Researcher: The target is the large ribosomal subunit protein uL24 from Caldicellulosiruptor saccharolyticus, and the binder is a 63-residue helical miniprotein. Here are the two sequences.

Target: MPNKVHVKKGDTVVVISGKYKGKQGKVLTVLPKDKKVVVEGVNIVKKHVRPNPKMPQGGIITQEAPIWACKVMLVCPKCNKPTRIGHRFIQEGEEEKKVRTCKKCGEIID
Starting binder: GEEDDEDLTAEEYYALLEEAVEQGDLMLAADILERFMEVWEDSDIEMLYKMADMFDKFEAEQQ

Predicted structure:
């Protein structure tokens, strides 16, 4: 069985369970080996950075930490509803291209 | 079709998830739920949330 996640970088997703349930954000990074994603505005953690040449005073920065991909659902950019991803082949000139579609509204997501 | 070994019902996915949770296998549980995320139907939406909640509780217990 392939270790593939169902969402891609740039997708808008909503968290469907746990502490962040109901939060929406853009997928910043996909970590397929870990089956995790990093979602903008979700799972914000604080990191202490020691003084260094780039940040002479150091300090505390915030960043999104990974969450399990199976805890998010794609939100279609056209209908703004959580949806299952479908697929369709389209012809672009001489090439056939596989694109993702929204199962609820039928629009191409890619 | 008979060639499609992944033609499982929502209830079968749920049973697989329960088994993975009982075994303490978080990665397997995540994979099972991720697979269901690719095939769920509108009538399965309540089951999907139920499975996601089970996964979340399991994840929290691993902390």
């Amino acid at each position: 069985m392939p270790n593939k996640v169902h969402v891609k970088k740039g997708d808008t997703v909503v968290v469907i369970s746990g502490k962040y349930k109901g939060k929406q954000g853009k997928v910043l990074t996909v970590l397929p080996k870990d089956k995790k994603v990093v979602v903008e505005g979700v799972n914000i953690v604080k990191k202490h950075v020691r003084p260094n040449p780039k940040m002479p005073q150091g300090g505390i920065i915030t960043q999104e930490a990974p969450i399990w991909a199976c805890k998010v659902m794609l939100v279609c950019p056209k209908c703004n509803k959580p949806t299952r991803i479908g697929h369709r082949f389209i012809q672009e000139g001489e090439e056939e291209k596989k694109v993702r579609t929204c199962k609820k509204c039928g629009e191409i997501i890619d | 079709g008979e060639e499609d070994d992944e033609d499982l019902t929502a209830e079968e996915y749920y049973a697989l998830l329960e088994e993975a949770v009982e075994q303490g296998d978080l990665m397997l549980a995540a994979d099972i739920l991720e697979r269901f995320m690719e095939v769920w139907e509108d009538s399965d939406i309540e089951m999907l949330y139920k499975m996601a909640d089970m996964f979340d509780k399991f994840e929290a217990e691993q902390q």

Where does the binder sit?

Modeller: Its third and fourth helices, and the loop joining them, cover a patch around the target's W68, C70 and K71. Binder F55 lies against all three, with L26, M27 and A30 also on W68. At the edges, binder D31 pairs with target K35, E34 meets H6, E41 pairs with R84, and Y49 and A52 rest on I16. Everything said here about structure and effect is a model's prediction; no one has tested binding in the laboratory.

Researcher: The first step is L26->I + V39->S + L48->E. In the starting design L26 sits on W68, V39 only grazes R84, and L48 skims I16 and M73. What happens?

Modeller: The calculation neither favors nor disfavors it, so the starting design remains the incumbent. I26 still covers W68. S39 hydrogen-bonds R84 and E48 forms a salt bridge with it, but neighboring W40 loses its contacts with R84 and M73. The likely reading is a trade, with new polar contacts offsetting lost ones.

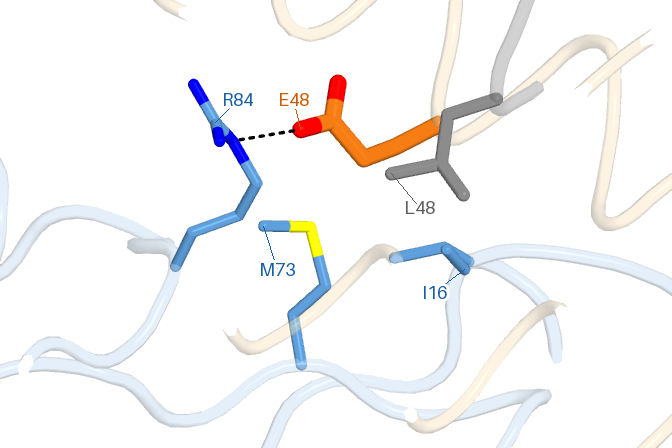
L48->E, with target residues I16, M73 and R84; the old side chain is gray, the new one orange and the target blue. These views use one predicted model apiece and draw its polar contacts as dashes; the description keeps to bonds found in a majority of the models.

Researcher: Next, E34->R + E41->I + D53->L. E34, on helix 3, touches V5 and H6 and hydrogen-bonds H6 and the backbone of C70. E41, in the loop, has its salt bridge with R84, and D53, on helix 4, lies loosely near S17. Does the trio help?

Modeller: It is a poorer predicted binder, and the incumbent stays. R34 now hydrogen-bonds the backbone of K4, which puts its positive charge close to the lysine's own. I41 has no charge to offer R84, and L53 finds no steady partner. Charge is the probable common problem, though the three replacements can't be separated.

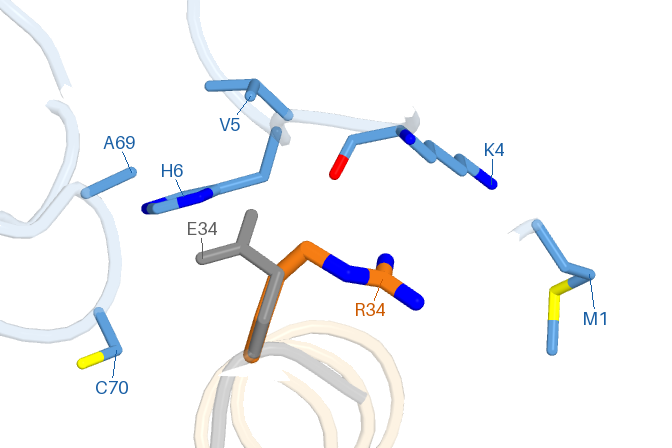
E34->R, with target residues M1, K4, V5, H6, A69 and C70.

Researcher: Now L26->I + D56->S, on the starting design. L26 covers W68, while D56, on helix 4, touches S17 and G18 and forms a salt bridge with K71. Is a serine worth that lost charge?

Modeller: The pair is favored by the calculation and becomes the incumbent. I26 keeps the W68 contact. S56 gives up K71, but its side chain hydrogen-bonds S17 and the backbone of G18. A small polar group probably suits this tight loop, although the pair was scored together.

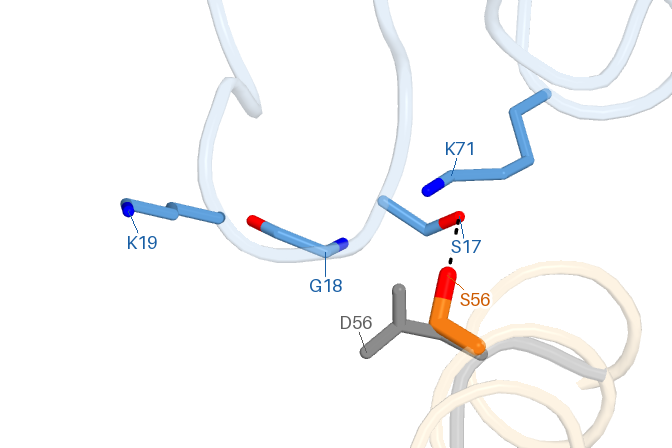
D56->S, with target residues S17, G18, K19 and K71.

Researcher: On that incumbent, Q23->R + E34->L + W40->M. Q23 faces away from the target. E34 has its polar contacts around H6 and C70, and W40, in the loop, touches M73, T83 and R84, with a backbone hydrogen bond to R84. How does this one fare?

Modeller: It is a better predicted binder, and all three are carried forward. L34 leaves H6 and lies against K35, A69 and C70. M40 keeps the backbone bond to R84, and D42 takes over the salt bridge to R84 that E41 gives up. Greasy contact at position 34 is a plausible source of the gain, but no step isolates it.

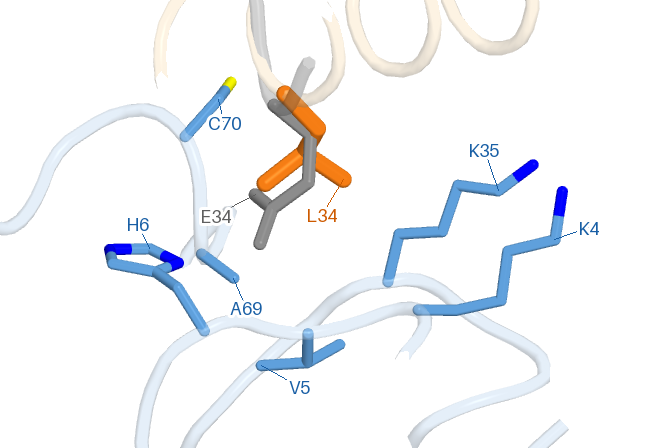
E34->L, with target residues K4, V5, H6, K35, A69 and C70.

Researcher: Then M40->Y + D42->Y + A52->T. M40 lies on R84, D42 holds its salt bridge there, and A52, on helix 4, rests on I16 while its backbone hydrogen-bonds S17. Can two tyrosines improve the loop?

Modeller: The combination is predicted to destabilize the complex strongly, so the incumbent holds. Y40 keeps M40's contacts, but Y42 moves to K104 and the R84 salt bridge is gone. T52 keeps the backbone bond yet loses I16. The missing charge pair is one likely cost; the shares are unknown.

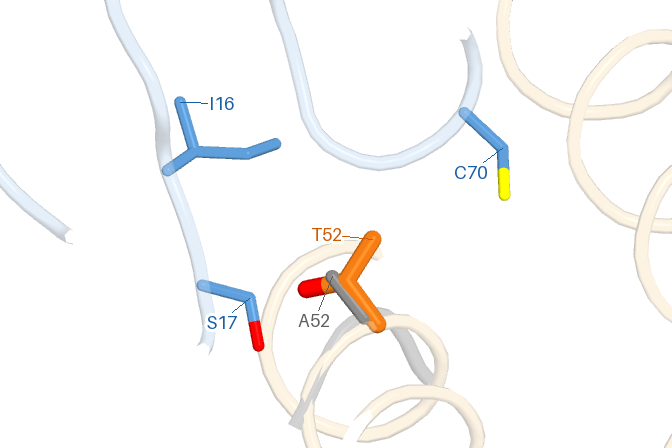
A52->T, with target residues I16, S17 and C70.

Researcher: The next step is M27->L + S56->Q. M27 spans K35 and W68, and S56 has its hydrogen bonds to S17 and G18. Would a longer polar side chain at 56 reach further?

Modeller: It does reach K71, with a hydrogen bond, but this is a much poorer predicted binder and the incumbent stays. Q56 loses both of the serine's hydrogen bonds, and L27 touches only W68. Glutamine is probably too large to sit as serine does, though M27->L may contribute.

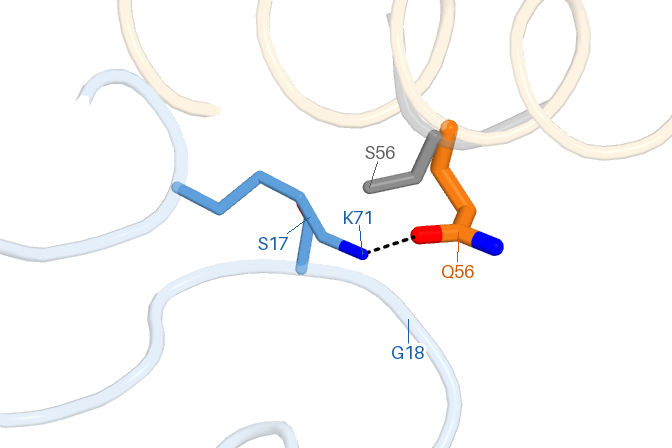
S56->Q, with target residues S17, G18 and K71.

Researcher: What about Y49->W + D53->L, both on helix 4? Y49 lies on I16, and D53 skims I16, S17 and K21.

Modeller: The calculation disfavors the pair heavily, and the incumbent is kept. The model can't place this variant with any assurance, so its contacts shouldn't be read, and they can't say which replacement does the harm.

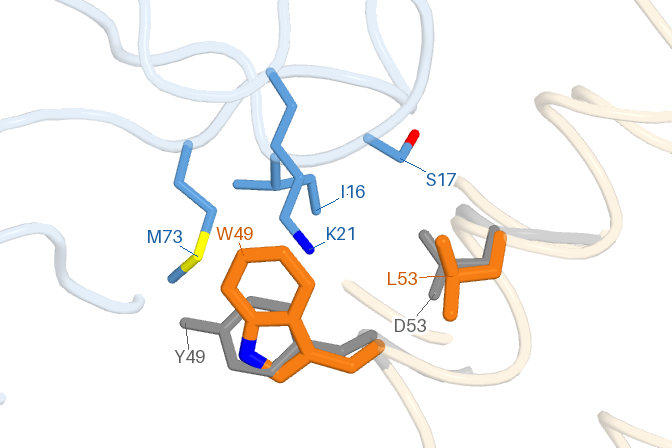
Y49->W and D53->L, laid onto the earlier design's pose, with target residues I16, S17, K21 and M73.

Researcher: Next comes F55->Y + S56->H. F55 covers W68, C70 and K71, and S56 bonds to S17 and G18.

Modeller: This pair is predicted to be far more weakly bound, and the incumbent survives. Y55 touches the same three residues as before. H56 hydrogen-bonds K71 and touches G18, but the bonds to S17 and the G18 backbone disappear. As with glutamine, size at 56 is a reasonable suspect, with F55->Y not excluded.

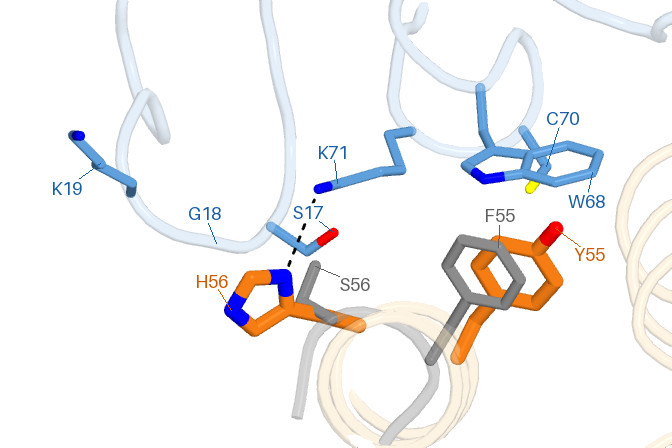
F55->Y and S56->H, with target residues S17, G18, K19, W68, C70 and K71.

Researcher: F55->Y also comes paired with L33->V. L33, on helix 3, sits on C70. What is the verdict with S56 left alone?

Modeller: It is a poorer predicted binder, by a plain margin, and is not carried forward. V33 still meets C70, and Y55 still meets W68, C70 and K71, so the contacts don't explain the loss. Tyrosine's added hydroxyl may be unwelcome in a greasy spot, or valine may fill less space.

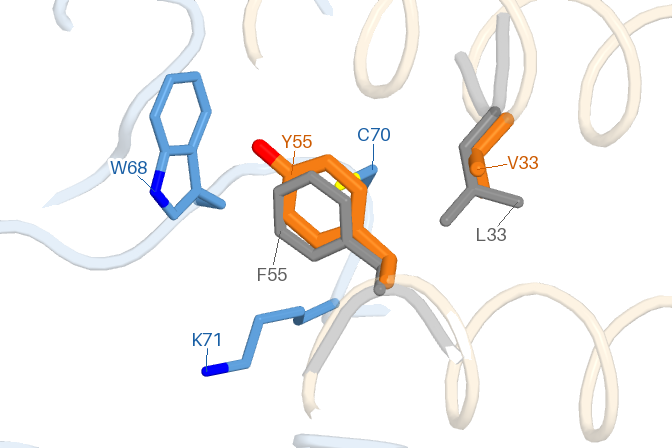
F55->Y and L33->V, with target residues W68, C70 and K71.

Researcher: Now E19->R + A30->S + D31->E. E19 has no target contact, A30 lies on W68, and D31 both touches K35 and forms a salt bridge with it.

Modeller: The trio is predicted to stabilize the complex and becomes the incumbent. S30 stays on W68, and R19 still touches nothing. E31 remains against K35 but without the listed salt bridge, while M27 gains a contact with D34. These changes don't clearly account for the gain, and it can't be assigned to one replacement.

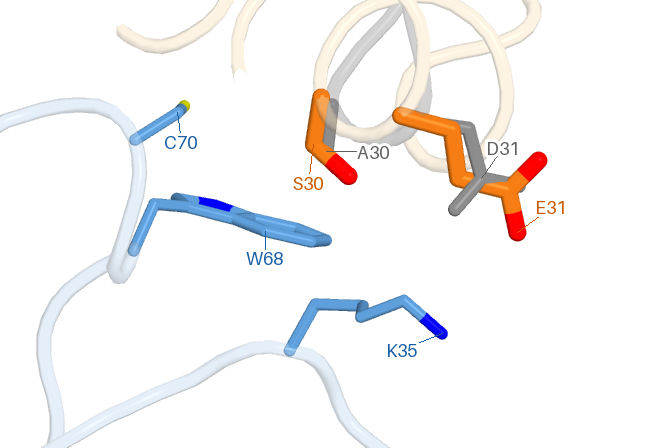
A30->S and D31->E, with target residues K35, W68 and C70.

Researcher: L33->I + K57->E follows. L33 touches C70; K57, on helix 4, touches nothing on the target.

Modeller: No real change is predicted, so the incumbent stays. I33 keeps C70, and E57 is as remote as K57 was. Isoleucine is close to leucine in size and greasiness, which probably explains the tie.

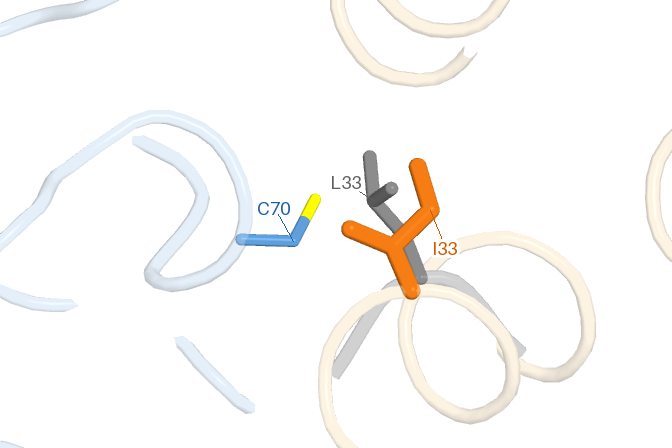
L33->I, with target residue C70.

Researcher: And D4->E + T9->S + L33->I? D4 and T9 lie near the start of the chain, away from the target, and L33 is on C70.

Modeller: The result is level with the incumbent, which is kept. I33 holds C70, and the other two still reach nothing. Mild swaps away from the interface would be expected to matter little.

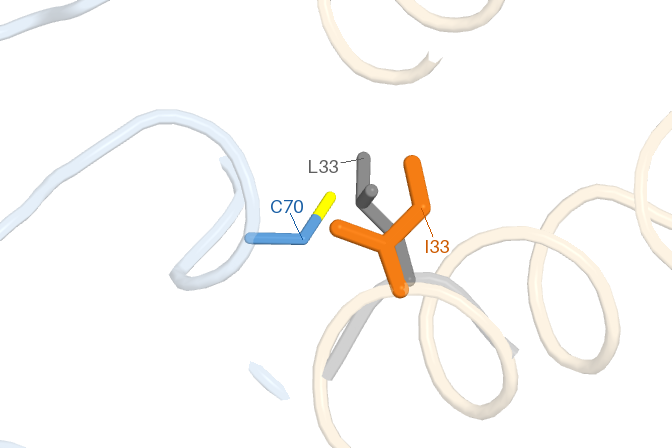
L33->I, with target residue C70.

Researcher: Try E2->D + I32->V + L33->I. E2 and I32 have no steady contact with the target, and L33 has C70.

Modeller: The calculation is indifferent here too, and the incumbent is unchanged. The contact map is the same as before, with I33 on C70, which fits three conservative replacements.

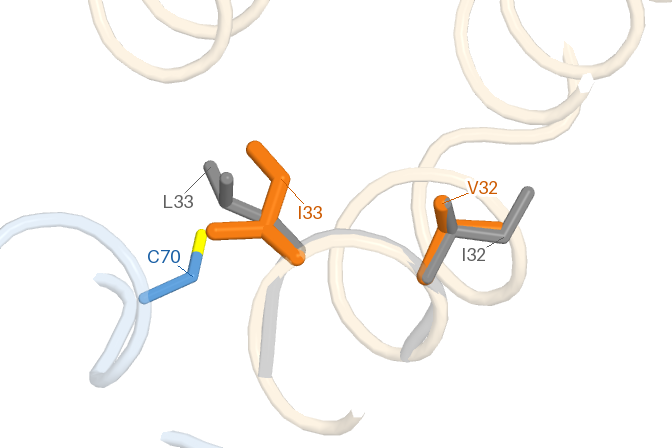
L33->I and I32->V, with target residue C70.

Researcher: Next, E31->D + L34->K + D53->L. E31 lies on K35, L34 covers K35, A69 and C70, and D53 skims S17 and K21.

Modeller: This is a far poorer predicted binder, and the incumbent remains. D31 regains the salt bridge with K35, yet K34 gives up all of leucine's contacts for a hydrogen bond to the backbone of K4. Contacts by M27, M37 and I45 also drop away. A positive charge replacing a greasy side chain beside target lysines is a likely cost, but D53->L may share the blame.

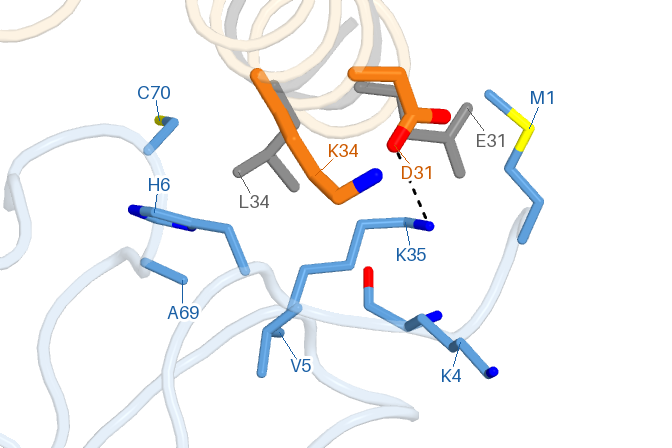
L34->K and E31->D, with target residues M1, K4, V5, H6, K35, A69 and C70.

Researcher: Then E2->D + A60->E, neither position touching the target.

Modeller: The prediction barely moves, and the incumbent stays. D2 and E60 make no contacts either, so there is little at the interface to change.

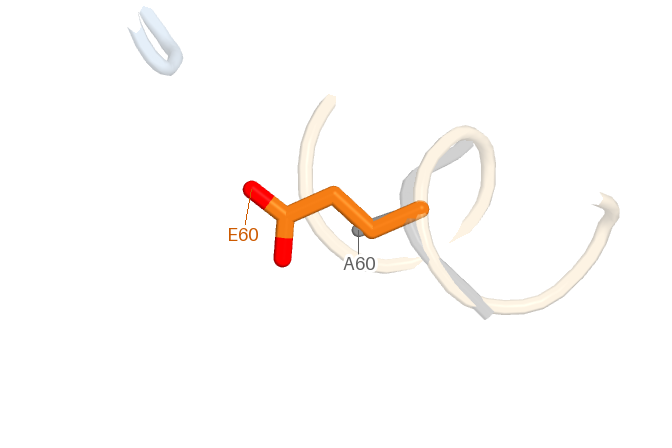
A60->E; no target residue is close enough to be drawn.

Researcher: Consider M37->F + E41->Q + F55->W. M37, on helix 3, touches H6 and C70, E41 is only loosely near R84, and F55 covers W68, C70 and K71.

Modeller: The trio is strongly disfavored by the calculation, and the incumbent stands. F37 adds M73 to its contacts, W55 keeps all three of phenylalanine's, and Q41 is as loose as before. The contacts don't explain the loss; the bulk of the new aromatic rings is one possibility.

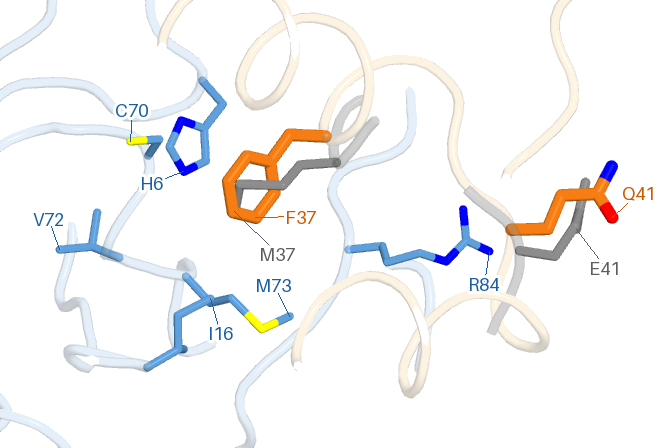
M37->F and E41->Q, with target residues H6, I16, C70, V72, M73 and R84.

Researcher: So which design finishes on top?

Modeller: The one set by E19->R + A30->S + D31->E, which also carries the two earlier favored sets. It is a far better predicted binder than the starting design.

Final binder: GEEDDEDLTAEEYYALLERAVERGDIMLASEILLRFMEVMEDSDIEMLYKMADMFSKFEAEQQ

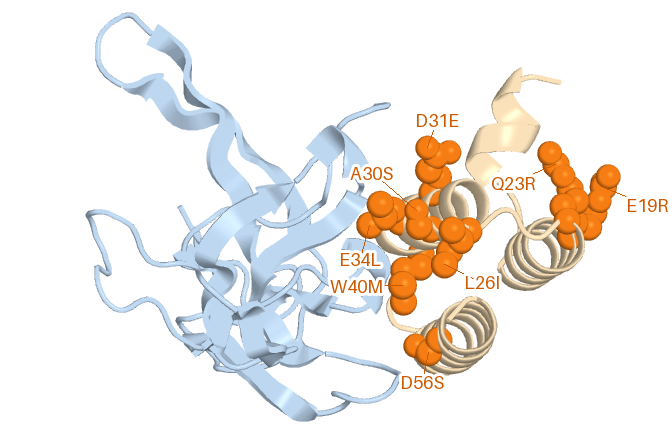
The whole final complex, target pale blue and binder pale orange, with side chains that differ from the start as orange spheres.

Researcher: What does this target want from a binder?

Modeller: The predictions favor a greasy center with small or charged groups at its rim. F55 covers W68, C70 and K71; both tyrosine and tryptophan there appear only in losing combinations. I26, M27 and S30 line W68. Position 33 accepts leucine or isoleucine against C70, while valine is in doubt.

At 34, leucine is in a favored set, and arginine and lysine are both in disfavored ones, so avoid positive charge near K4 and K35. At 56, serine suits S17 and G18; the larger glutamine and histidine lose those bonds, always in company. D42 pairs with R84, and the step that removes it fares badly. Keep A52 and Y49 on I16, and leave D53 alone, since D53->L occurs only in losing sets. E59 pairs with K71 but is never varied.

Replacements at 2, 4, 9, 57 and 60, away from the target, change little. And touching the same residues is no guarantee: several variants keep their contacts and are still predicted to bind less well.